The binder covers a patch of strands and loops on a DUF4440 domain-containing protein from Pseudoxanthomonas, along with a hydrophobic helix near that target's N-terminus. The patch has an oily center and acidic residues around its edge.

Target sequence: MKWTMRTSIALLLVFACGIAEARPVDADADFSAFLSRWREAIVANDAEAVAGMTQVPFLFEGEPRDRADVARTVVPALLTSDVRRCLHTAPPLREDDRYVLSCVPYLFYLGRIDGQWRWVEFAADGEG

The starting design is a 65-residue helical minibinder: NKELIKILYEYQPVIMQKLFQEFRKELKKQGGNKKEQKKKRRKFLIFLQKMFDKMMEEIEKILLA

In silico complex, binder last:
């Protein structure tokens, strides 16, 4: 797809239609509370807190990581200052039973495991 | 002018959710294996965020000069 003036105008028209029909998306109160805690840990750059909210084993660079590796390796490598800033405000989108946040080039998946919300997966642009 | 920009950001999650849902409906019609559909969904999510960011950049250029 090309990013041109015509594309921007088309998106404005879609926004106008969406605003006319829009209702606030129902938010799961448990998810909202989790998202707030997760974002706080990320803004504070608290790798141990983020790891505590992460489902393990967590796949990173082709390797399953335990919680210690998430704190030591995954968080410092993936959650750079630009990514942390983006995750603070990125809108969560519902995908099946999960939420996804997009911070280019990454996607962050939040899912519920045994009744608890956790960071369950990430993906890079074009990666399955 | 700043009020228009504020409204666009306020409705961003609702509009992006609807666009993603419509894309998923069209993708299901095309078929293909689960891995290919997953890859296309992920590319679309990235594209959607890029398009919103670019659109806001252009609008801010026009309205806020």
């Amino acid at each position: 797809m090309k990013w041109t003036m015509r594309t921007s105008i088309a998106l404005l028209l879609v926004f106008a239609c969406g605003i006319a029909e829009a209702r606030p998306v129902d938010a799961d109160a448990d998810f909202s509370a989790f998202l707030s805690r997760w974002r706080e840990a990320i803004v504070a750059n608290d790798a141990e807190a983020v790891a505590g909210m992460t489902q393990v084993p967590f796949l990173f660079e082709g390797e399953p990581r335990d919680r210690a590796d998430v704190a030591r390796t995954v968080v410092p490598a993936l959650l750079t200052s630009d990514v942390r800033r983006c995750l603070h405000t990125a809108p969560p989108l519902r995908e099946d039973d999960r939420y996804v946040l997009s911070c280019v080039p990454y996607l962050f998946y939040l899912g519920r495991i045994d009744g608890q919300w956790r960071w369950v997966e990430f993906a890079a642009d074009g990666e399955g | 002018n700043k009020e228009l920009i504020k409204i666009l950001y306020e409705y961003q999650p609702v509009i992006m959710q609807k666009l993603f849902q419509e894309f998923r409906k069209e993708l299901k019609k095309q078929g293909g294996n689960k891995k290919e559909q997953k890859k296309k969904r992920r590319k679309f999510l990235i594209f959607l965020q890029k398009m919103f960011d670019k659109m806001m950049e252009e609008i801010e250029k026009i309205l806020l000069a």

All structures here are computed rather than measured, and every outcome is a prediction based on a modeled interface.

At the start, Met16, Gln17 and Phe20 on the binder's first helix lie along the target strand from Leu93 to Glu95. On the second helix, Leu45 and Ile46 meet target Leu107. Binder Arg24, Arg41 and Arg42 form salt bridges with target Asp96, Glu95 and Glu121, respectively.

## Trial 1: M16I and F20K

With M16I and F20K, the design ranks far worse than the start, which remains the running best. Binder Met16 and Phe20 originally rest on target Leu93 and Glu95, but the variant cannot be placed reliably. A branched isoleucine may fit poorly, or lysine may be no substitute for the ring's broad surface.

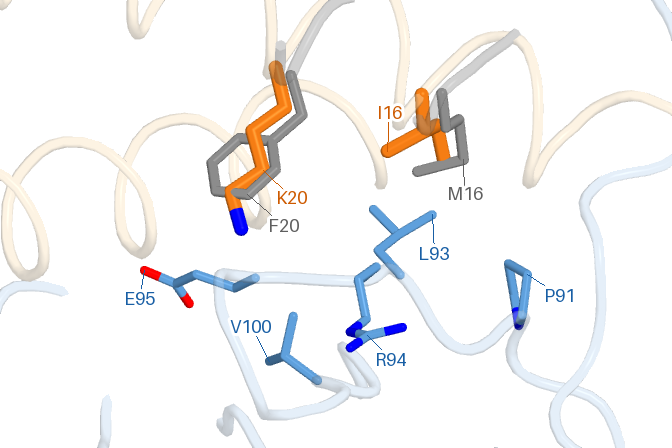
M16I and F20K overlaid on the earlier pose near target Leu93 and Glu95, with old side chains gray, new ones orange and target residues blue. Throughout, dashed lines are the polar contacts of just the one model drawn; the text counts only contacts that most of the models share.

## Trial 2: I46V and M51E

The ranking is essentially unchanged by I46V and M51E, so neither is kept. The smaller binder Val46 still touches target Val104 and Leu107 but loses Pro105 and Asp125, while binder Glu51 gains a hydrogen bond to target Ser8. The loss and gain may cancel.

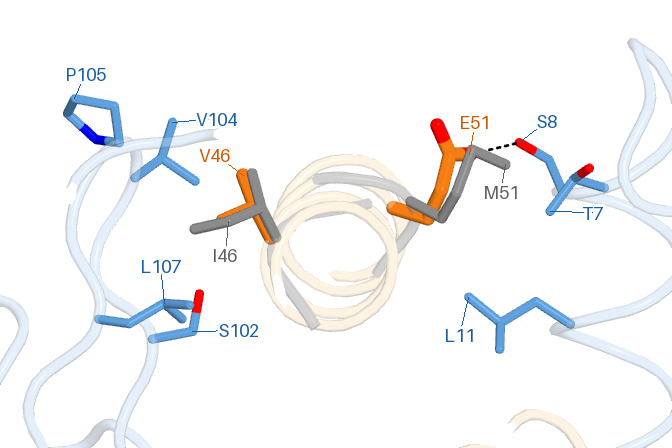
I46V and M51E with target Ser8, Val104, Pro105 and Leu107.

## Trial 3: K39E

K39E ranks worse and is dropped. On the binder's second helix, Lys39 has no lasting contact, and Glu39 only grazes target Glu127. Adding negative charge near this acidic edge may be unfavorable, even though binder Lys38 gains a salt bridge with target Glu121.

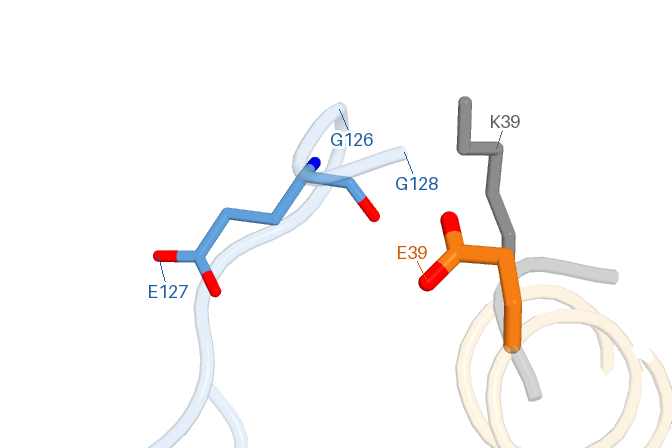
K39E beside target Gly126, Glu127 and Gly128.

## Trial 4: F52L and K54E

Together, F52L and K54E rank worse, leaving the start in place. Binder Phe52 leans on target Phe15, a contact leucine does not keep, while position 54 stays off the target either way. Lost aromatic packing is a plausible cause, though binder Gln17 and Lys50 also lose contact with target Leu93 and Val104.

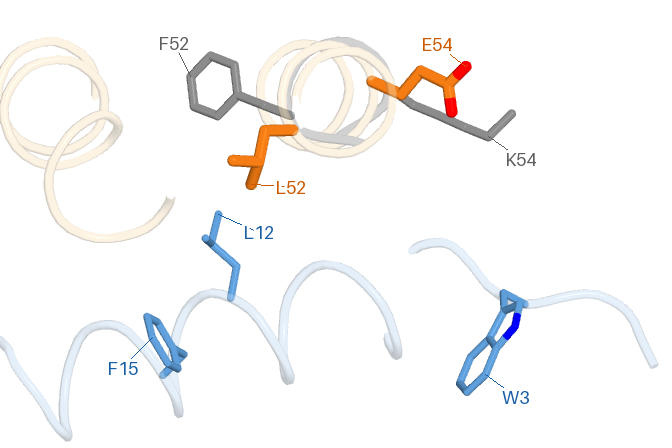
F52L and K54E with target Trp3, Leu12 and Phe15.

## Trial 5: V14D

V14D ranks better and becomes the running best. Binder Val14 only brushes target Ala22, Arg23 and Val25, and Asp14 has no stable partner. Elsewhere, binder Ile46 gains target Tyr106, while binder Ile15 leaves target Phe15. Aspartate may suit a mostly exposed position, but no direct contact explains the gain.

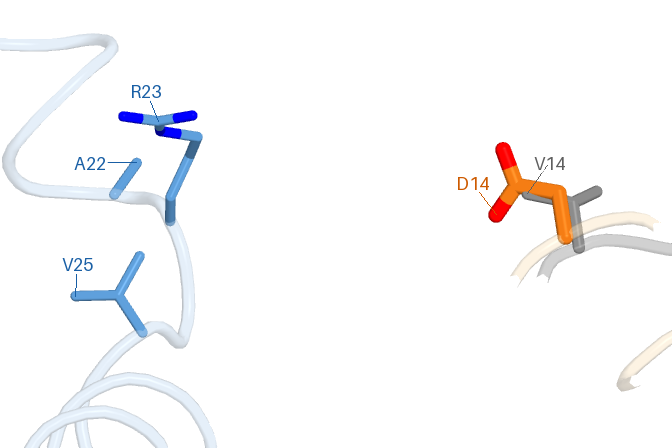
V14D near target Ala22, Arg23 and Val25.

## Trial 6: F20L and M51K

The variant with F20L and M51K ranks far worse and is discarded. Binder Leu20 gives up the ring's contact with target Glu95 and merely skims Arg94, while binder Met16 and Gln17 lose target Pro91 and Leu93. Position 51 has no regular contact before or after, so the missing ring is the likelier cause.

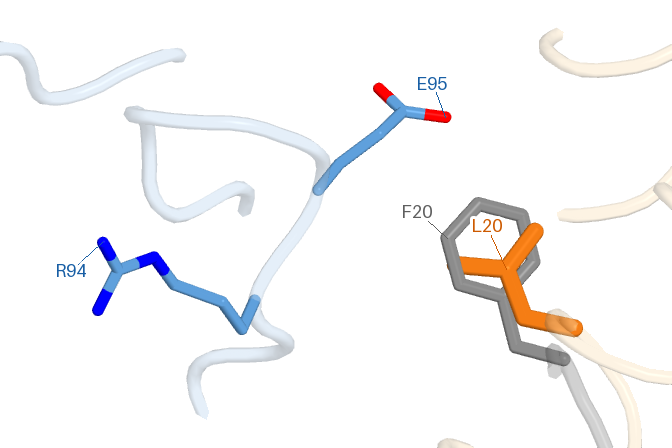
F20L beside target Arg94 and Glu95.

## Trial 7: F52Y and M55Y

Introducing F52Y and M55Y makes the design rank far worse, so both are left behind. Neither position holds a consistent contact in the running best. Binder Tyr52 now reaches target Pro91, but the pose shifts and binder Ile46 loses target Pro105 and Tyr106. The rearrangement may cost more than the new contact offers.

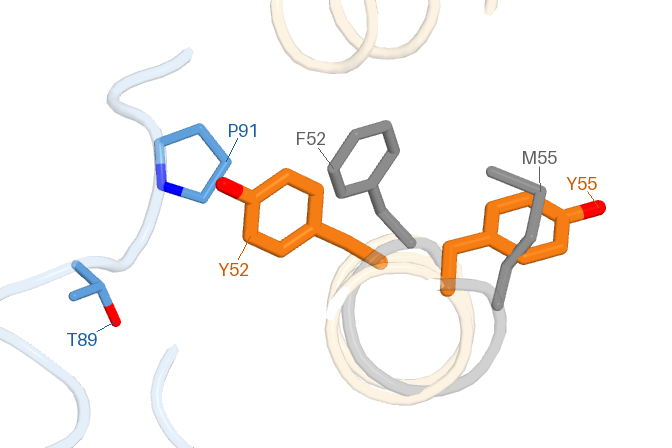
F52Y and M55Y with target Thr89 and Pro91.

## Trial 8: Y11Q and K54E

Y11Q with K54E ranks about level with the running best and is not adopted. Binder Gln11 touches target Ile19, whereas Tyr11 has no firm contact at this stage, and position 54 remains unengaged. Binder Ile46 trades target Pro105 and Tyr106 for Asp125, with no apparent net benefit.

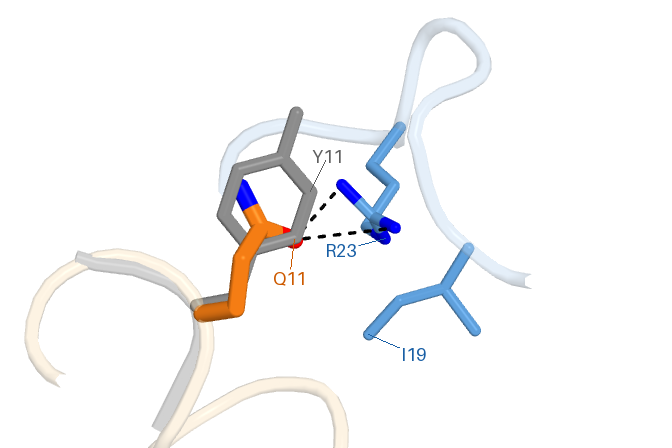
Y11Q near target Ile19 and Arg23.

## Trial 9: Y11Q, I15L and F23A

Combined, Y11Q, I15L and F23A rank far worse and are rejected. The variant has no dependable pose, yet none of the replaced binder residues consistently touches the target, so contacts do not explain this. Shrinking Phe23 to alanine might remove support between the binder's helices.

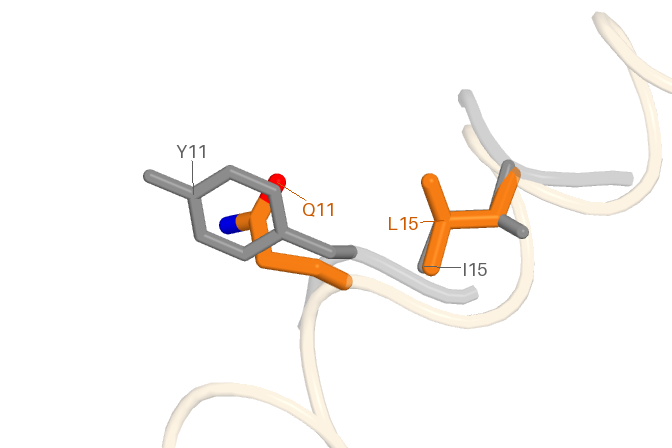
Y11Q and I15L, with no target residue close enough to draw.

## Trial 10: F20L and Q49N

F20L paired with Q49N ranks far worse, and the running best stands. Binder Phe20 and Gln49 sit against target Glu95 and Ser102 beforehand, but afterward the binder's placement is uncertain. Both replacements are smaller, so each helix may lose reach toward the strands.

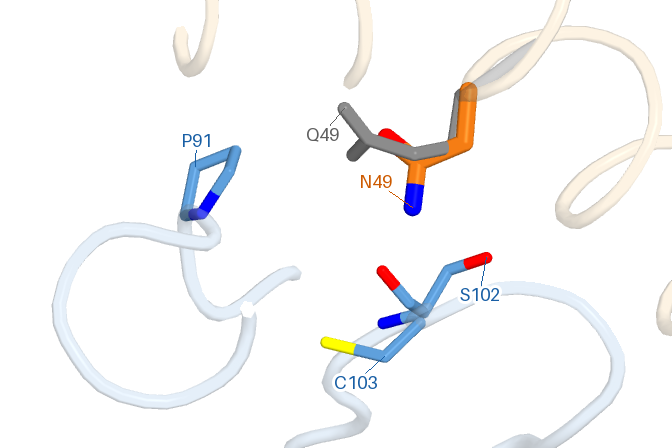
Q49N overlaid on the earlier pose near target Pro91, Ser102 and Cys103.

## Trial 11: M16L and Q21M

After M16L and Q21M, the design ranks far worse, and neither mutation stays. Binder Met16 spans target Pro91 and Leu93, while binder Gln21 has no regular partner. The variant yields no trustworthy pose. As in trial 1, a branched side chain may fail to fit where flexible methionine does.

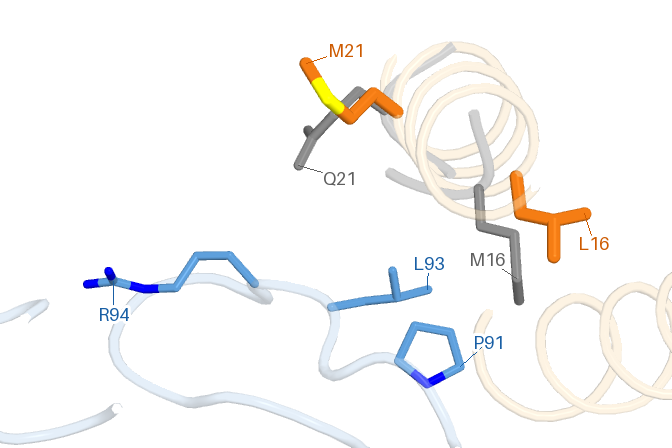
M16L and Q21M overlaid on the earlier pose near target Pro91, Leu93 and Arg94.

## Trial 12: Q49K and M55Y

Q49K and M55Y rank better, and both join V14D in the running best. Binder Lys49 keeps glutamine's contact with target Ser102 and adds Ala90 and Pro91, probably using its long hydrocarbon stem. Binder position 55 shows no persistent contact either way, which points toward the lysine without isolating it.

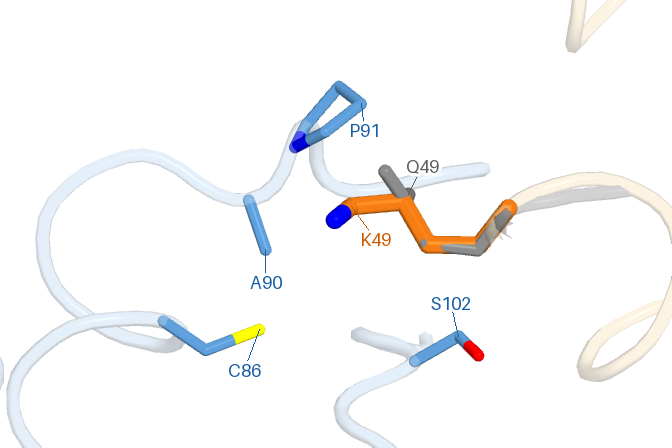
Q49K with target Cys86, Ala90, Pro91 and Ser102.

## Trial 13: P13V and I15L

Adding P13V and I15L gives a design that ranks better, so both carry forward. Binder Val13 retains proline's contact with target Pro91, and binder Leu15 has no stable partner here. Binder Tyr9 gains a hydrogen bond to the backbone of target Thr89, and binder Phe52 meets target Pro91. Replacing proline restores a backbone NH and may make the first helix more regular.

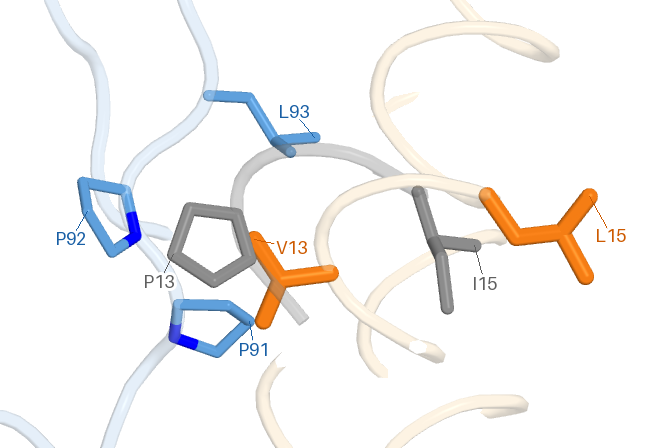
P13V and I15L with target Pro91, Pro92 and Leu93.

## Trial 14: Q12A, Q21D and L45V

The combination of Q12A, Q21D and L45V ranks better and becomes the running best. In a shifted pose, binder Ala12 meets target Phe15, and binder Val45 keeps target Val100 while adding Leu93. Binder Asp21 loses glutamine's hydrogen bond to the backbone of target Arg94. Smaller side chains may let the helices settle more snugly, though the contributions cannot be separated.

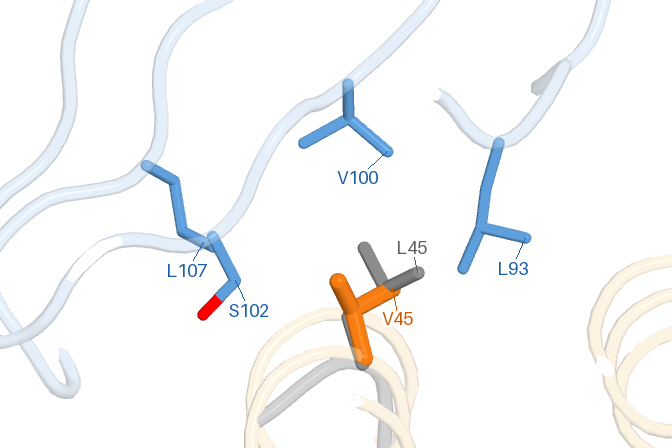
L45V among target Leu93, Val100, Ser102 and Leu107.

## Trial 15: K49M and M51V

K49M plus M51V ranks far worse and is set aside. Binder Met49 touches target Ala90, Pro91 and Ser102 just as lysine does. Binder position 51 loses a glancing contact with target Thr7, and binder Val45 loses target Leu93. These modest differences explain little. Lysine's charge may matter, or valine at 51 may weaken the helix.

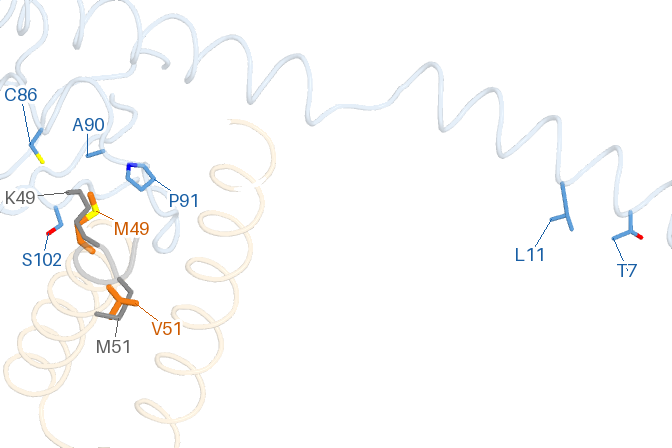
K49M and M51V with target Thr7, Ala90, Pro91 and Ser102.

## Trial 16: M16K and Q17G

With M16K and Q17G, the design ranks far worse, and the running best is unchanged. Binder Lys16 still meets target Pro91 and Leu93, even adding a hydrogen bond to the Pro91 backbone. Binder Gly17, however, loses glutamine's packing and its hydrogen bond to the backbone of target Arg94. Glycine's flexibility and a charge beside nonpolar residues could both add to the cost.

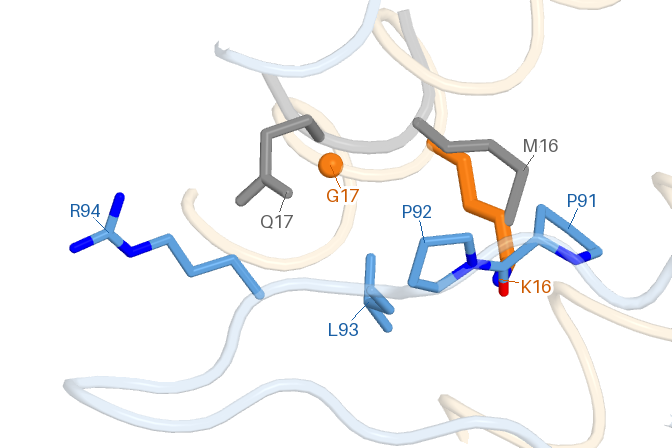
M16K and Q17G along target Pro91 through Arg94.

## What the target asks of a binder

The overall best is the design from trial 14, which ranks far better than the start and has a confidently predicted interface. It carries Q12A, P13V, V14D, I15L, Q21D, L45V, Q49K and M55Y.

Final sequence: NKELIKILYEYAVDLMQKLFDEFRKELKKQGGNKKEQKKKRRKFVIFLKKMFDKYMEEIEKILLA

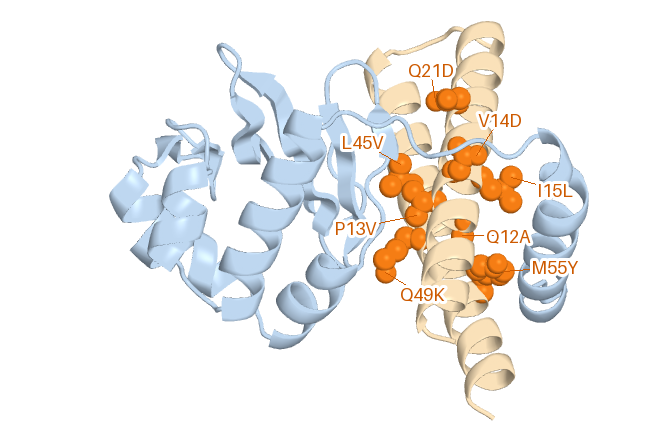
The final complex, with the target pale blue, the binder pale orange and side chains that differ from the start as orange spheres.

The predictions favor close packing along target Pro91 to Glu95, using a flexible methionine at binder position 16, a hydrogen-bonding glutamine at 17 and an aromatic ring at 20. Nearby, they favor compact valines at 13 and 45 and a long lysine at 49. These preferences are inferred from mutations made in combination.

In the final model, binder Tyr11, Ala12, Leu15 and Tyr55 cover target Phe15 with nonpolar surface. Binder Arg24, Arg41 and Arg42 still pair with the acidic edge, although no trial tests them.

Aspartate is favored over valine at binder position 14, but the predictions argue against glutamate at 39, near target Glu127. They also disfavor designs that branch or charge position 16, strip the side chain from 17, or replace phenylalanine at 20, 23 or 52.